User: The target is beta-hydroxyacyl-ACP dehydratase from Planctomycetota.

Target sequence: MYFRLVDRFLELSDTQAVGIKNVTAAEEYLQDHFPGFPVLPGVFMVEALTQAARAVLEKRGHRRMVLGEVKALRYGSFVRPGETLRVEVSLDKAREDGTFVFKAQGTVVRGVGLAQAESPAETAVSGRLILRPLRA

Starting minibinder sequence: GREEKYFNIYEIYLKRMYVIASSRGYSPFESKLFLEALSMAKKVYQEAIKNNLSLEEFEKEMEKILKRFEKELEELEKKQ

In silico complex, binder last:
């Protein structure tokens, strides 16, 4: 197991998942690899969304699901060390060919630990994920 | 700035490699080959900033990483 990009699920059912990833300054891929621009790369956010969607499908009895396609992918606010990525995926469609379409959104939460005047969550990534069975 | 432009190119190539691995049935972040490609891409990004590579030169280096990644995946599948 190389990367787990959802630290904790706040909600996990057979149709929806809500999870968080705390992005720390100690992450090797952020500190030393992107001097001058320390942000979480988009593929990490897509993978976090995919792991959340995979967890939903495991609840439905579908193992070894992978991301086959991403549609309407949009990036928004950057996610930086010290911030939290909140991922939310919901099952939109189970297709006859065995693929599953998820509506997916990642939001960045800033100011964690501040008083009740914390900044509102901002969209970091959104799109639709099409998951399919792992090829034999 | 220039760092963001390099980052945008880096993002395009990482997404391409991610999709290629996934489409062939791998879980990209559990694949040693994908993680090695990610490491090489990070090194090229760091060198582009340090040496002020043109965007065209940076893109060529990222293309080399993509082509190597594709070849390595094909070789891995031939063993299976």
């Amino acid at each position: 197991m190389y990367f787990r990009l959802v630290d904790r699920f706040l909600e996990l059912s057979d149709t929806q998942a809500v999870g968080i990833k705390n992005v720390t300054a100690a992450e090797e891929y952020l500190q030393d690899h992107f001097p001058g621009f320390p942000v979480l790369p988009g593929v990490f956010m897509v993978e976090a969304l995919t792991q959340a969607a995979r967890a939903v499908l495991e609840k439905r009895g579908h193992r070894r699901m992978v991301l086959g396609e991403v549609k309407a992918l949009r990036y928004g606010s950057f996610v930086r060390p010290g911030e939290t990525l909140r991922v939310e995926v919901s099952l939109d469609k189970a297709r006859e060919d065995g693929t599953f379409v998820f509506k997916a959104q990642g939001t960045v939460v800033r100011g964690v630990g501040l008083a009740q005047a914390e900044s509102p969550a901002e969209t970091a990534v959104s799109g639709r994920l099409i998951l399919r069975p792992l090829r034999a | 700035g220039r760092e963001e432009k390099y980052f945008n190119i880096y993002e395009i190539y990482l997404k391409r490699m991610y999709v290629i691995a996934s489409s062939r049935g791998y879980s990209p972040f559990e694949s040693k080959l994908f993680l090695e490609a990610l490491s090489m891409a990070k090194k090229v990004y760091q060198e582009a900033i340090k040496n002020n590579l043109s965007l065209e030169e940076f893109e060529k280096e990222m293309e080399k990483i993509l082509k190597r990644f594709e070849k390595e995946l094909e070789e891995l599948e031939k063993k299976q």

Reply: All structures and binding changes here are computed, not measured, and reflect how a structure prediction model rates each variant's interface.

User: What does Lys42Met, in the binder's second helix, do?

Reply: It makes the design far less likely to bind, by the model. Lys42 rests against the target's His33, whereas the methionine variant cannot be placed on the target with confidence. The lysine's charged tip may matter, but there are no reliable new contacts to compare. The starting design remains the baseline.

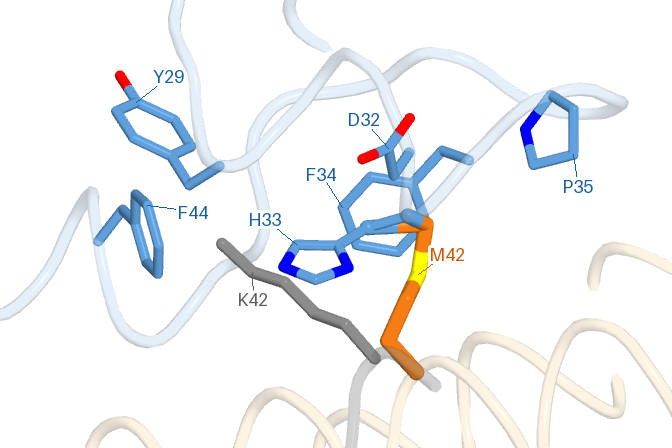
Lys42Met near target Asp32, His33 and Phe34, with the old side chain in gray, the new one in orange and target residues in blue. In every panel, a dashed line is a polar contact in that particular model; only those that persist from model to model count as bonds in the text.

User: How about Glu3Arg/Tyr10Met in the first helix?

Reply: The pair ranks better and becomes the baseline. Glu3 only grazes target Pro35 and Phe37, while the longer arginine hydrogen-bonds to the backbone of Gly36 between them. Met10 keeps the tyrosine's contact with target Phe34 but gives up Pro41. Elsewhere, binder Glu11 gains a hydrogen bond to the target's Val43 backbone, and binder Leu35 leaves target Phe3. Since the substitutions come together, neither can take the credit alone.

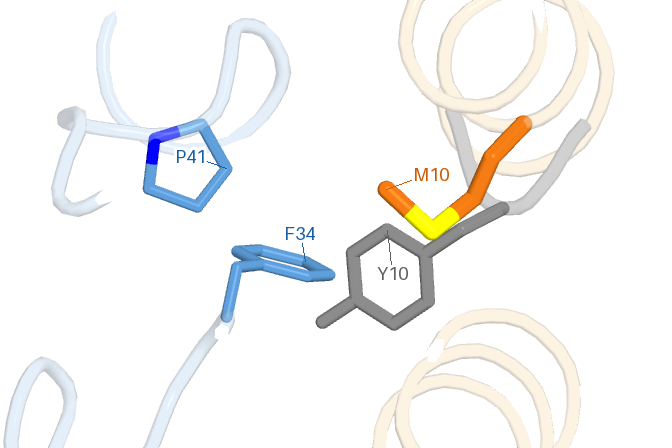
Tyr10Met beside target Phe34 and Pro41.

User: What happens with Val19Glu/Glu30Met?

Reply: Binding is predicted to be far weaker, so both are dropped. In the baseline, Val19 on the first helix touches target Val70, and Glu30 in the following loop hydrogen-bonds to the backbone of target Tyr2 and Phe3. The variant has no dependable placement. Putting charge against a nonpolar residue or removing the loop's carboxylate could each be responsible.

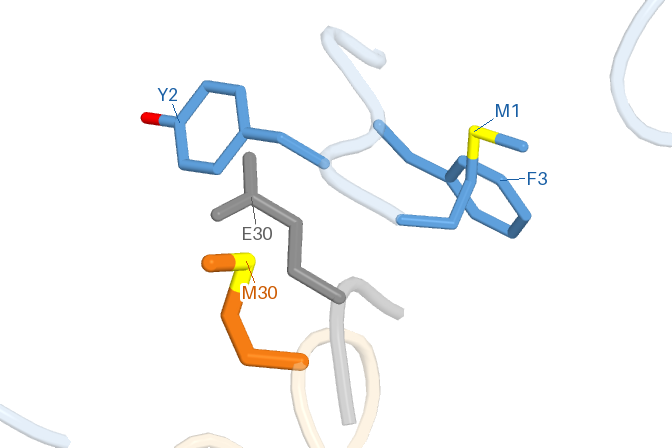
Glu30Met with the target's Met1, Tyr2 and Phe3.

User: And Ser27Lys, in that same loop?

Reply: It ranks about the same and is not kept. Ser27 has no consistent partner, and lysine only brushes target Arg54. Binder Phe7 picks up target Pro41 while binder Glu30 loses target Met1. Position 27 seems too peripheral to contribute much.

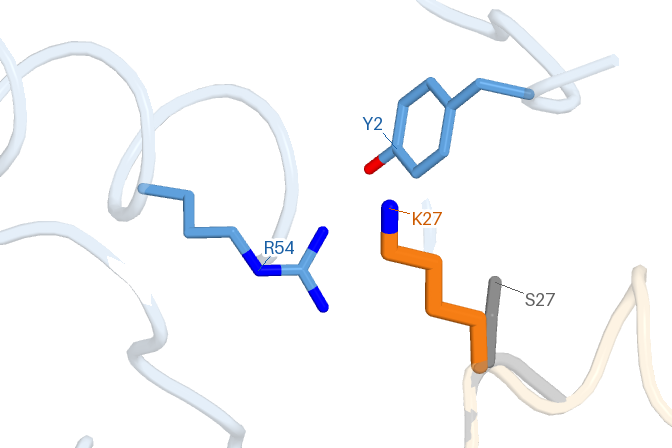
Ser27Lys alongside target Tyr2 and Arg54.

User: How does Lys15Phe fare in the first helix?

Reply: This trial ranks worse, and lysine stays. Lys15 lies against target Val70 and Leu73, and phenylalanine keeps both while adding Val46. However, binder Ser22 loses its packing against target Leu67, as does binder Gln46 against target Pro35. The rigid ring may gain local contact at the expense of fit elsewhere.

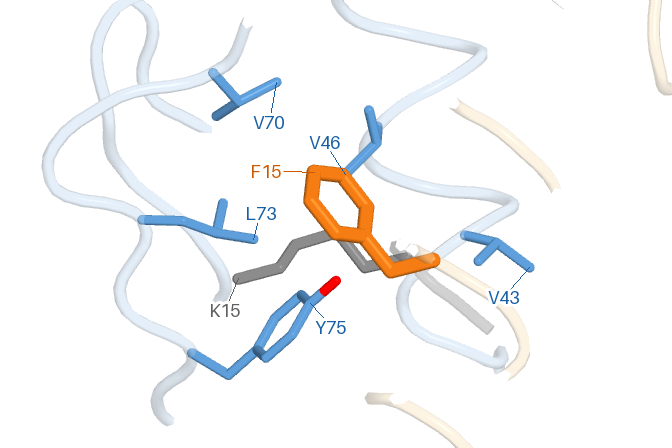
Lys15Phe among target Val46, Val70 and Leu73.

User: What about Glu11Asn, one turn earlier?

Reply: The variant is predicted to bind more tightly and is the new baseline. Glu11 touches target Pro41 and Tyr75 and hydrogen-bonds to the backbone of Gly42 and Val43. Asparagine retains only the Gly42 bond and the Tyr75 contact, but binder Phe7 now reaches target Pro41, and binder Ser23 meets target Gly68. A shorter, neutral amide may suit this stretch of backbone because it can hydrogen-bond without taking a charge out of water.

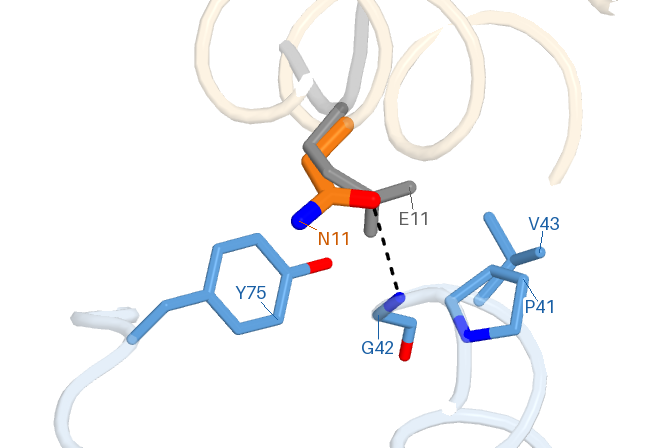
Glu11Asn with target Pro41, Gly42, Val43 and Tyr75.

User: What comes of Glu4Asp/Gln46Val?

Reply: Predicted binding is essentially unchanged, so the baseline stands. On the first helix, shortening Glu4 to aspartate preserves contact with target Phe78 but loses Phe37. On the second, valine still touches target Pro35 but lacks glutamine's hydrogen bonds to the backbone of Asp32 and His33. The contacts do not explain why these losses are tolerated.

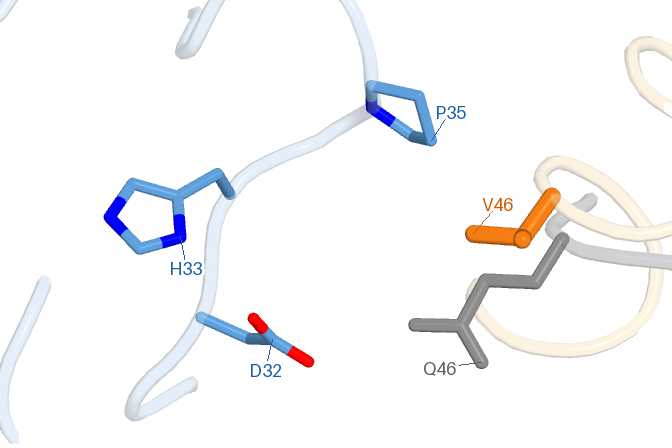
Gln46Val next to target Asp32, His33 and Pro35.

User: Back at binder position 15, what does Lys15Tyr do?

Reply: By the model, it is less likely to bind, and it is set aside. Like phenylalanine, tyrosine adds target Val46 to the Val70 and Leu73 contacts. Meanwhile, binder Asn11 loses target Tyr75, binder Val19 loses target Val70, and the backbone hydrogen bond between binder Ser23 and target Leu67 disappears. Both aromatic substitutions cost contacts elsewhere, suggesting that a ring here disturbs how the helix sits.

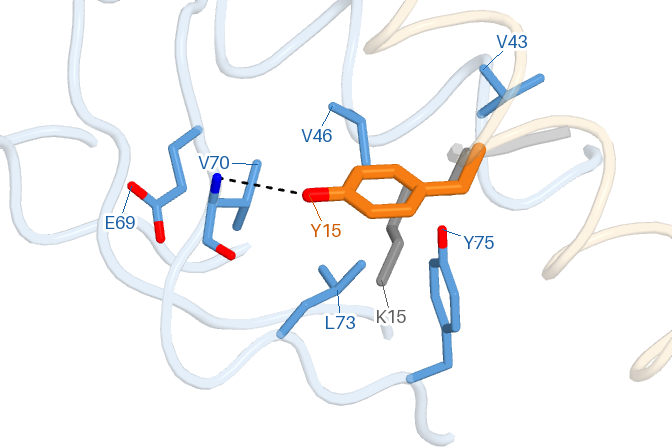
Lys15Tyr amid target Val46, Val70, Leu73 and Tyr75.

User: And Tyr45Phe, in the second helix?

Reply: It ranks far better and is carried forward. Tyr45 lies against target Phe34, while phenylalanine contacts both Phe34 and Phe37. Binder Arg3 also gains contact with target Phe37. The only chemical difference is the missing hydroxyl, so a plausible reading is that this aromatic patch prefers a wholly nonpolar ring, with no group that needs water or a hydrogen-bond partner.

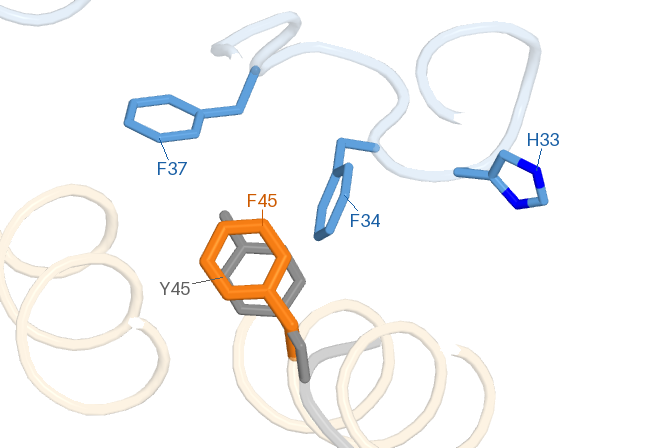
Tyr45Phe with the target's His33, Phe34 and Phe37.

User: What is the effect of Lys60Glu in the third helix?

Reply: The ranking hardly moves, and the baseline keeps Lys60. Neither side chain makes lasting contact with the target, which probably explains why even a charge reversal matters so little.

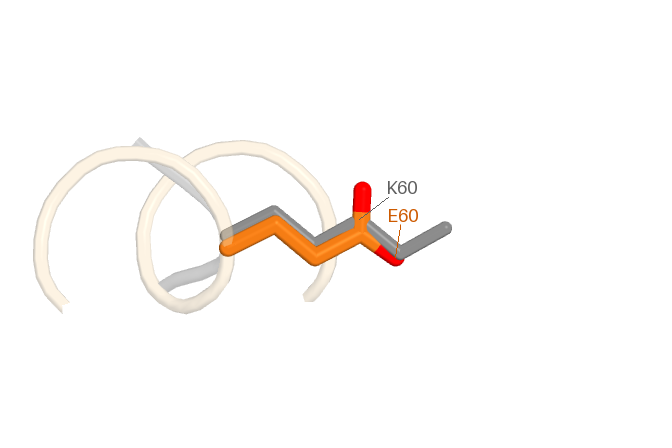
Lys60Glu, with no target residue close enough to draw.

User: How does Lys42Met do on the current baseline?

Reply: It is predicted to bind more weakly and is again rejected, though the setback is smaller than before. Here Lys42 hydrogen-bonds to target His33 and lies against both His33 and Phe34. Methionine keeps only target Phe34. It can mimic lysine's hydrocarbon stem but not its amino group, which points to the His33 interaction as the useful part.

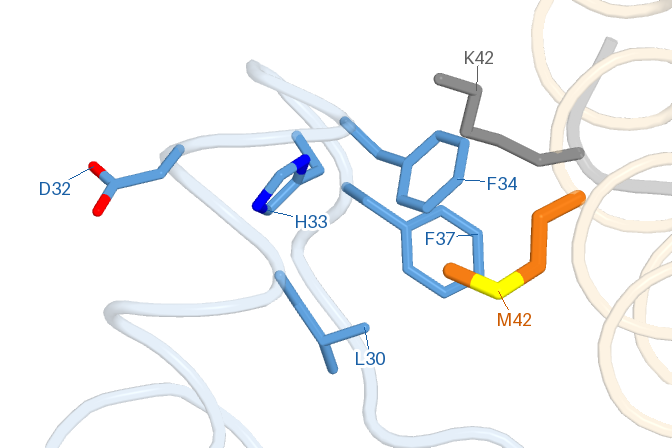
Lys42Met beside target Asp32, His33, Phe34 and Phe37.

User: What about Arg3Lys?

Reply: The model finds it about as likely to bind, and Arg3 is retained. Lysine preserves the packing against target Phe37 but drops the hydrogen bond to the Gly36 backbone. That bond therefore looks dispensable, at least with another long, positive side chain in place.

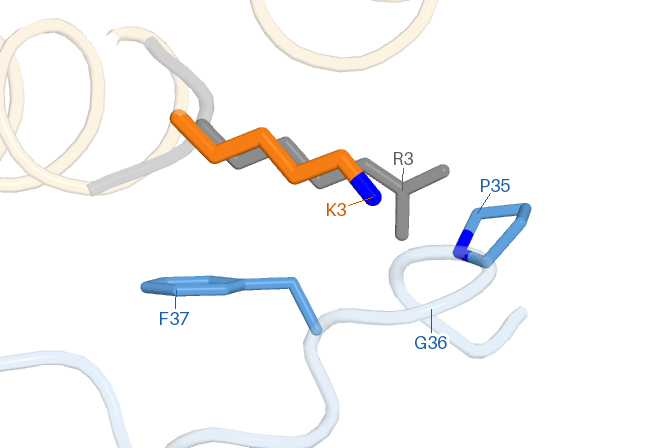
Arg3Lys near target Pro35, Gly36 and Phe37.

User: How does Met10Ile/Leu14Tyr, in the first helix, turn out?

Reply: It ranks far worse, leaving the baseline as it is. Isoleucine touches target Phe34, as methionine does. Tyr14 keeps leucine's contact with target Val43, adds Pro41 and His33, and hydrogen-bonds to that histidine. Binder Lys42 stops packing against His33 and forms a salt bridge with target Asp32. The tyrosine may be crowding Lys42 aside, or the branched isoleucine may fit the helix poorly, but this trial cannot separate their effects.

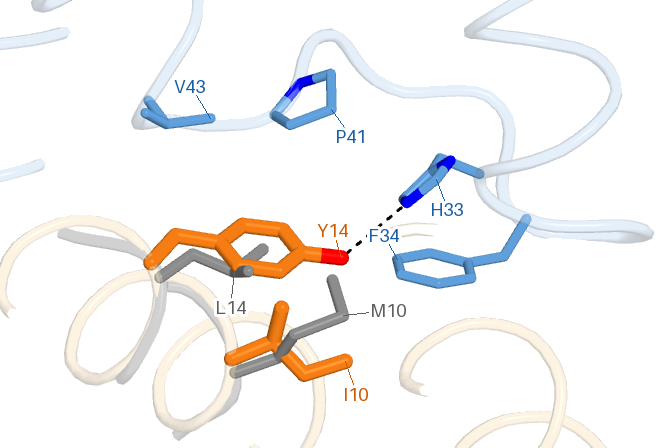
Met10Ile/Leu14Tyr with target His33, Phe34, Pro41 and Val43.

User: And Gln46Glu?

Reply: Predicted binding is weaker, so Gln46 stays. Its amide hydrogen-bonds to the backbone of target His33, whereas glutamate only rests against Pro35. A carboxylate cannot donate that bond, but neither can valine, which is tolerated alongside Glu4Asp on an earlier baseline. The new negative charge near target Asp32 may thus be the better explanation.

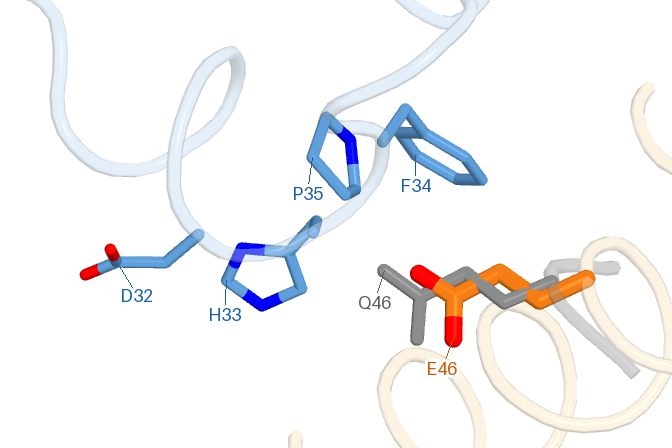
Gln46Glu alongside target Asp32, His33, Phe34 and Pro35.

User: What does Tyr18Lys do in the first helix?

Reply: The design becomes far less likely to bind, by the model, and the substitution is discarded. Tyr18 nestles against target Val43, Val46, Glu47 and Leu67, and hydrogen-bonds to Glu47. With lysine, no trustworthy arrangement of the complex emerges. Although lysine could in principle pair with the glutamate, it probably cannot replace the ring's broad nonpolar surface.

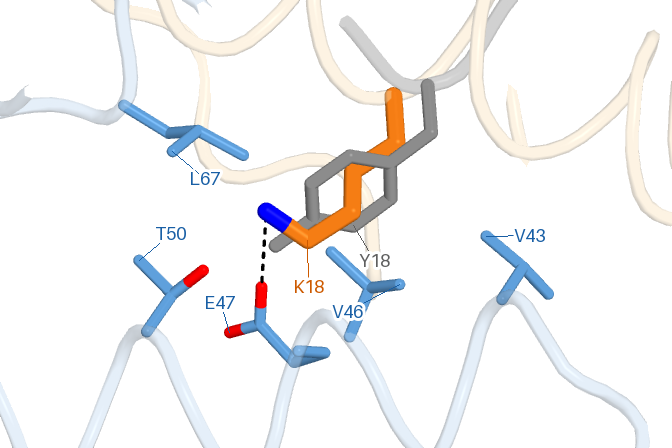
Tyr18Lys among target Val43, Val46, Glu47 and Leu67.

User: What happens with Phe29Trp in the binder's loop?

Reply: Tryptophan ranks far worse, so phenylalanine remains. Both touch target Phe3, Val43, Phe44 and Glu47, so the contacts alone do not account for the drop. The larger indole may simply fit this site less well.

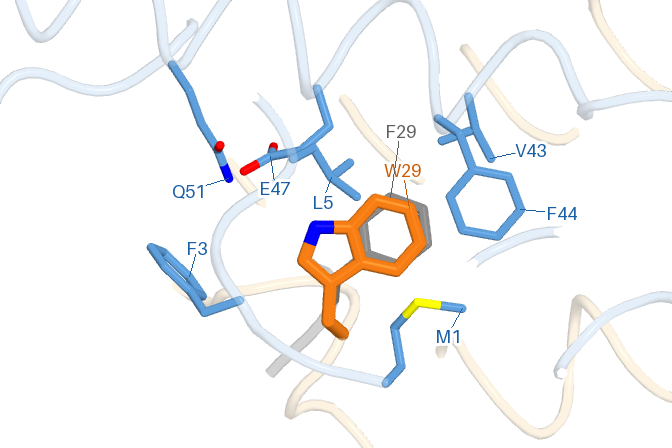
Phe29Trp with target Phe3, Val43, Phe44 and Glu47.

User: How about Asn11Glu/Gln46Lys?

Reply: This pair is predicted to bind far more weakly and is not adopted. Glu11 keeps the target Gly42 hydrogen bond and Tyr75 contact, adding Pro41. Lys46 bonds to the backbone of target Asp32 instead of His33 and touches Pro35. The earlier Glu11Asn trial suggests that restoring glutamate contributes to the loss, but the lysine's share is unknown.

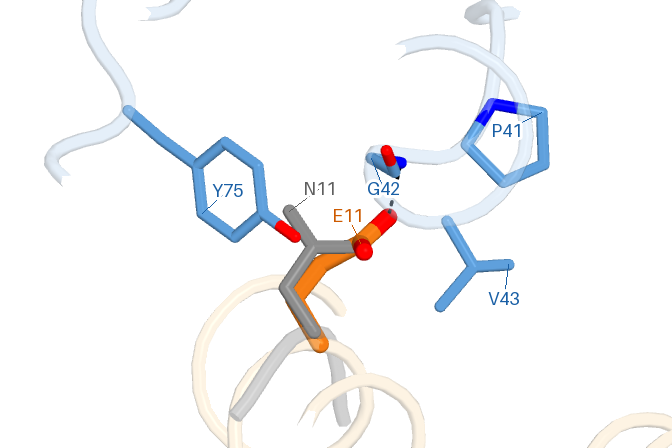
Asn11Glu beside target Pro41, Gly42, Val43 and Tyr75.

User: And Phe34Pro, in the binder's second helix?

Reply: It ranks far worse, and the baseline holds. The binder's Phe34 leans against target Val43, while the proline variant has no reliable docked position. Proline removes the aromatic ring and also lacks the backbone amide hydrogen used in helical bonding, so either lost packing or a distorted helix could be at work.

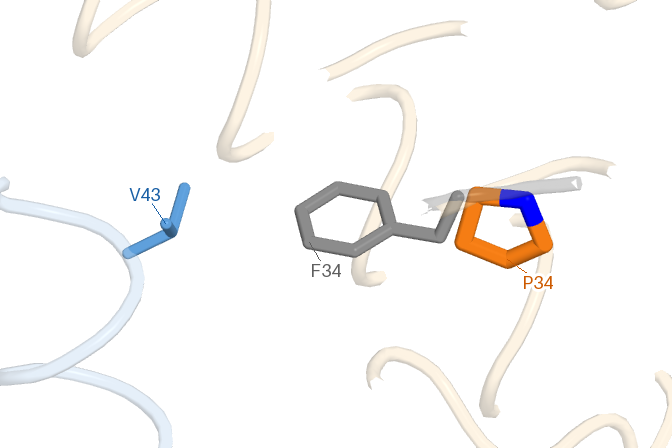
Binder Phe34Pro next to target Val43.

User: What is predicted for Arg3Lys/Lys42Ile?

Reply: Far weaker binding is predicted, and neither substitution is kept. Lys3 loses arginine's hold on target Gly36 and Phe37. Ile42 still touches target Phe34 but gives up both packing and hydrogen bonding with His33. Since Arg3Lys alone changes little, Lys42Ile is the likelier cause, in line with both methionine trials, though the substitutions may interact.

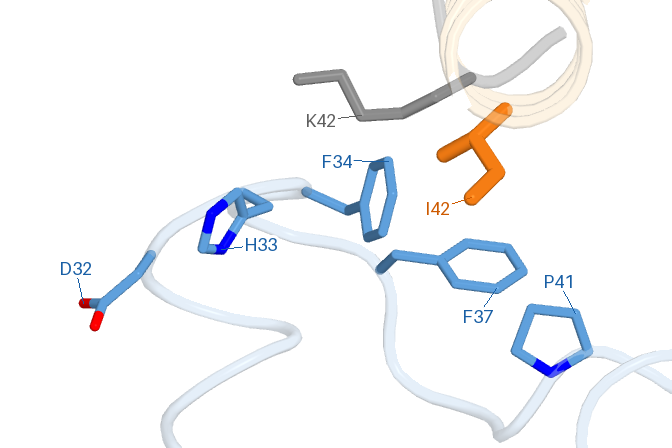
Lys42Ile near target Asp32, His33, Phe34 and Phe37.

User: Which design is best overall?

Reply: The one carrying Glu3Arg/Tyr10Met/Glu11Asn/Tyr45Phe. It ranks far better than the starting design, and its interface is predicted with confidence.

Final sequence: GRREKYFNIMNIYLKRMYVIASSRGYSPFESKLFLEALSMAKKVFQEAIKNNLSLEEFEKEMEKILKRFEKELEELEKKQ

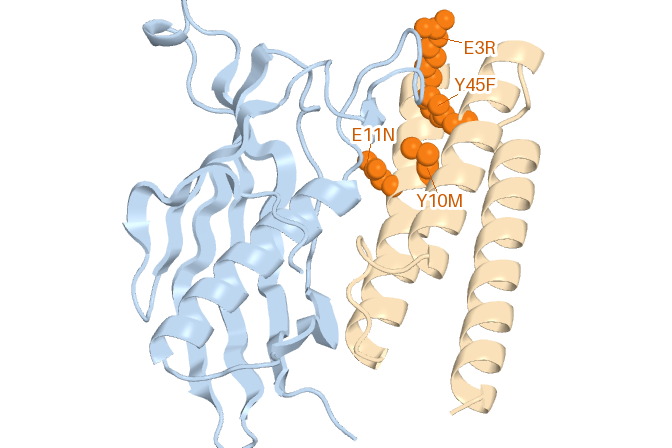
The whole final complex, with the target in pale blue, the binder in pale orange and the side chains that differ from the start as orange spheres.

User: What does this target want from a binder?

Reply: The predictions favor closely fitted nonpolar side chains on two patches. Around target Val43 and Phe44, they favor tyrosine at binder position 18, where it also bonds to target Glu47, and phenylalanine at 29 and 34, with binder Leu14 and Leu38 completing the packing. Around target Phe34 and Phe37, phenylalanine at binder position 45 gives the clearest gain, accompanied by binder Phe7 and Met10.

For the binder's polar contacts, they favor neutral asparagine at 11 against the target's Gly42 backbone and lysine at 42 against target His33. Glutamine suits binder position 46, and either arginine or lysine serves at 3. Binder Val19 and Glu30 appear worth keeping, though they are only tested together, while the substitutions at 27 and 60 make little difference.

The predictions argue against aromatic rings at binder position 15, negative charge at 11 or 46, nonpolar replacements at 42, lysine at 18, tryptophan at 29, proline at 34 and the Met10Ile/Leu14Tyr pair. Larger side chains that touch more of this target repeatedly rank worse when existing contacts are lost along the way.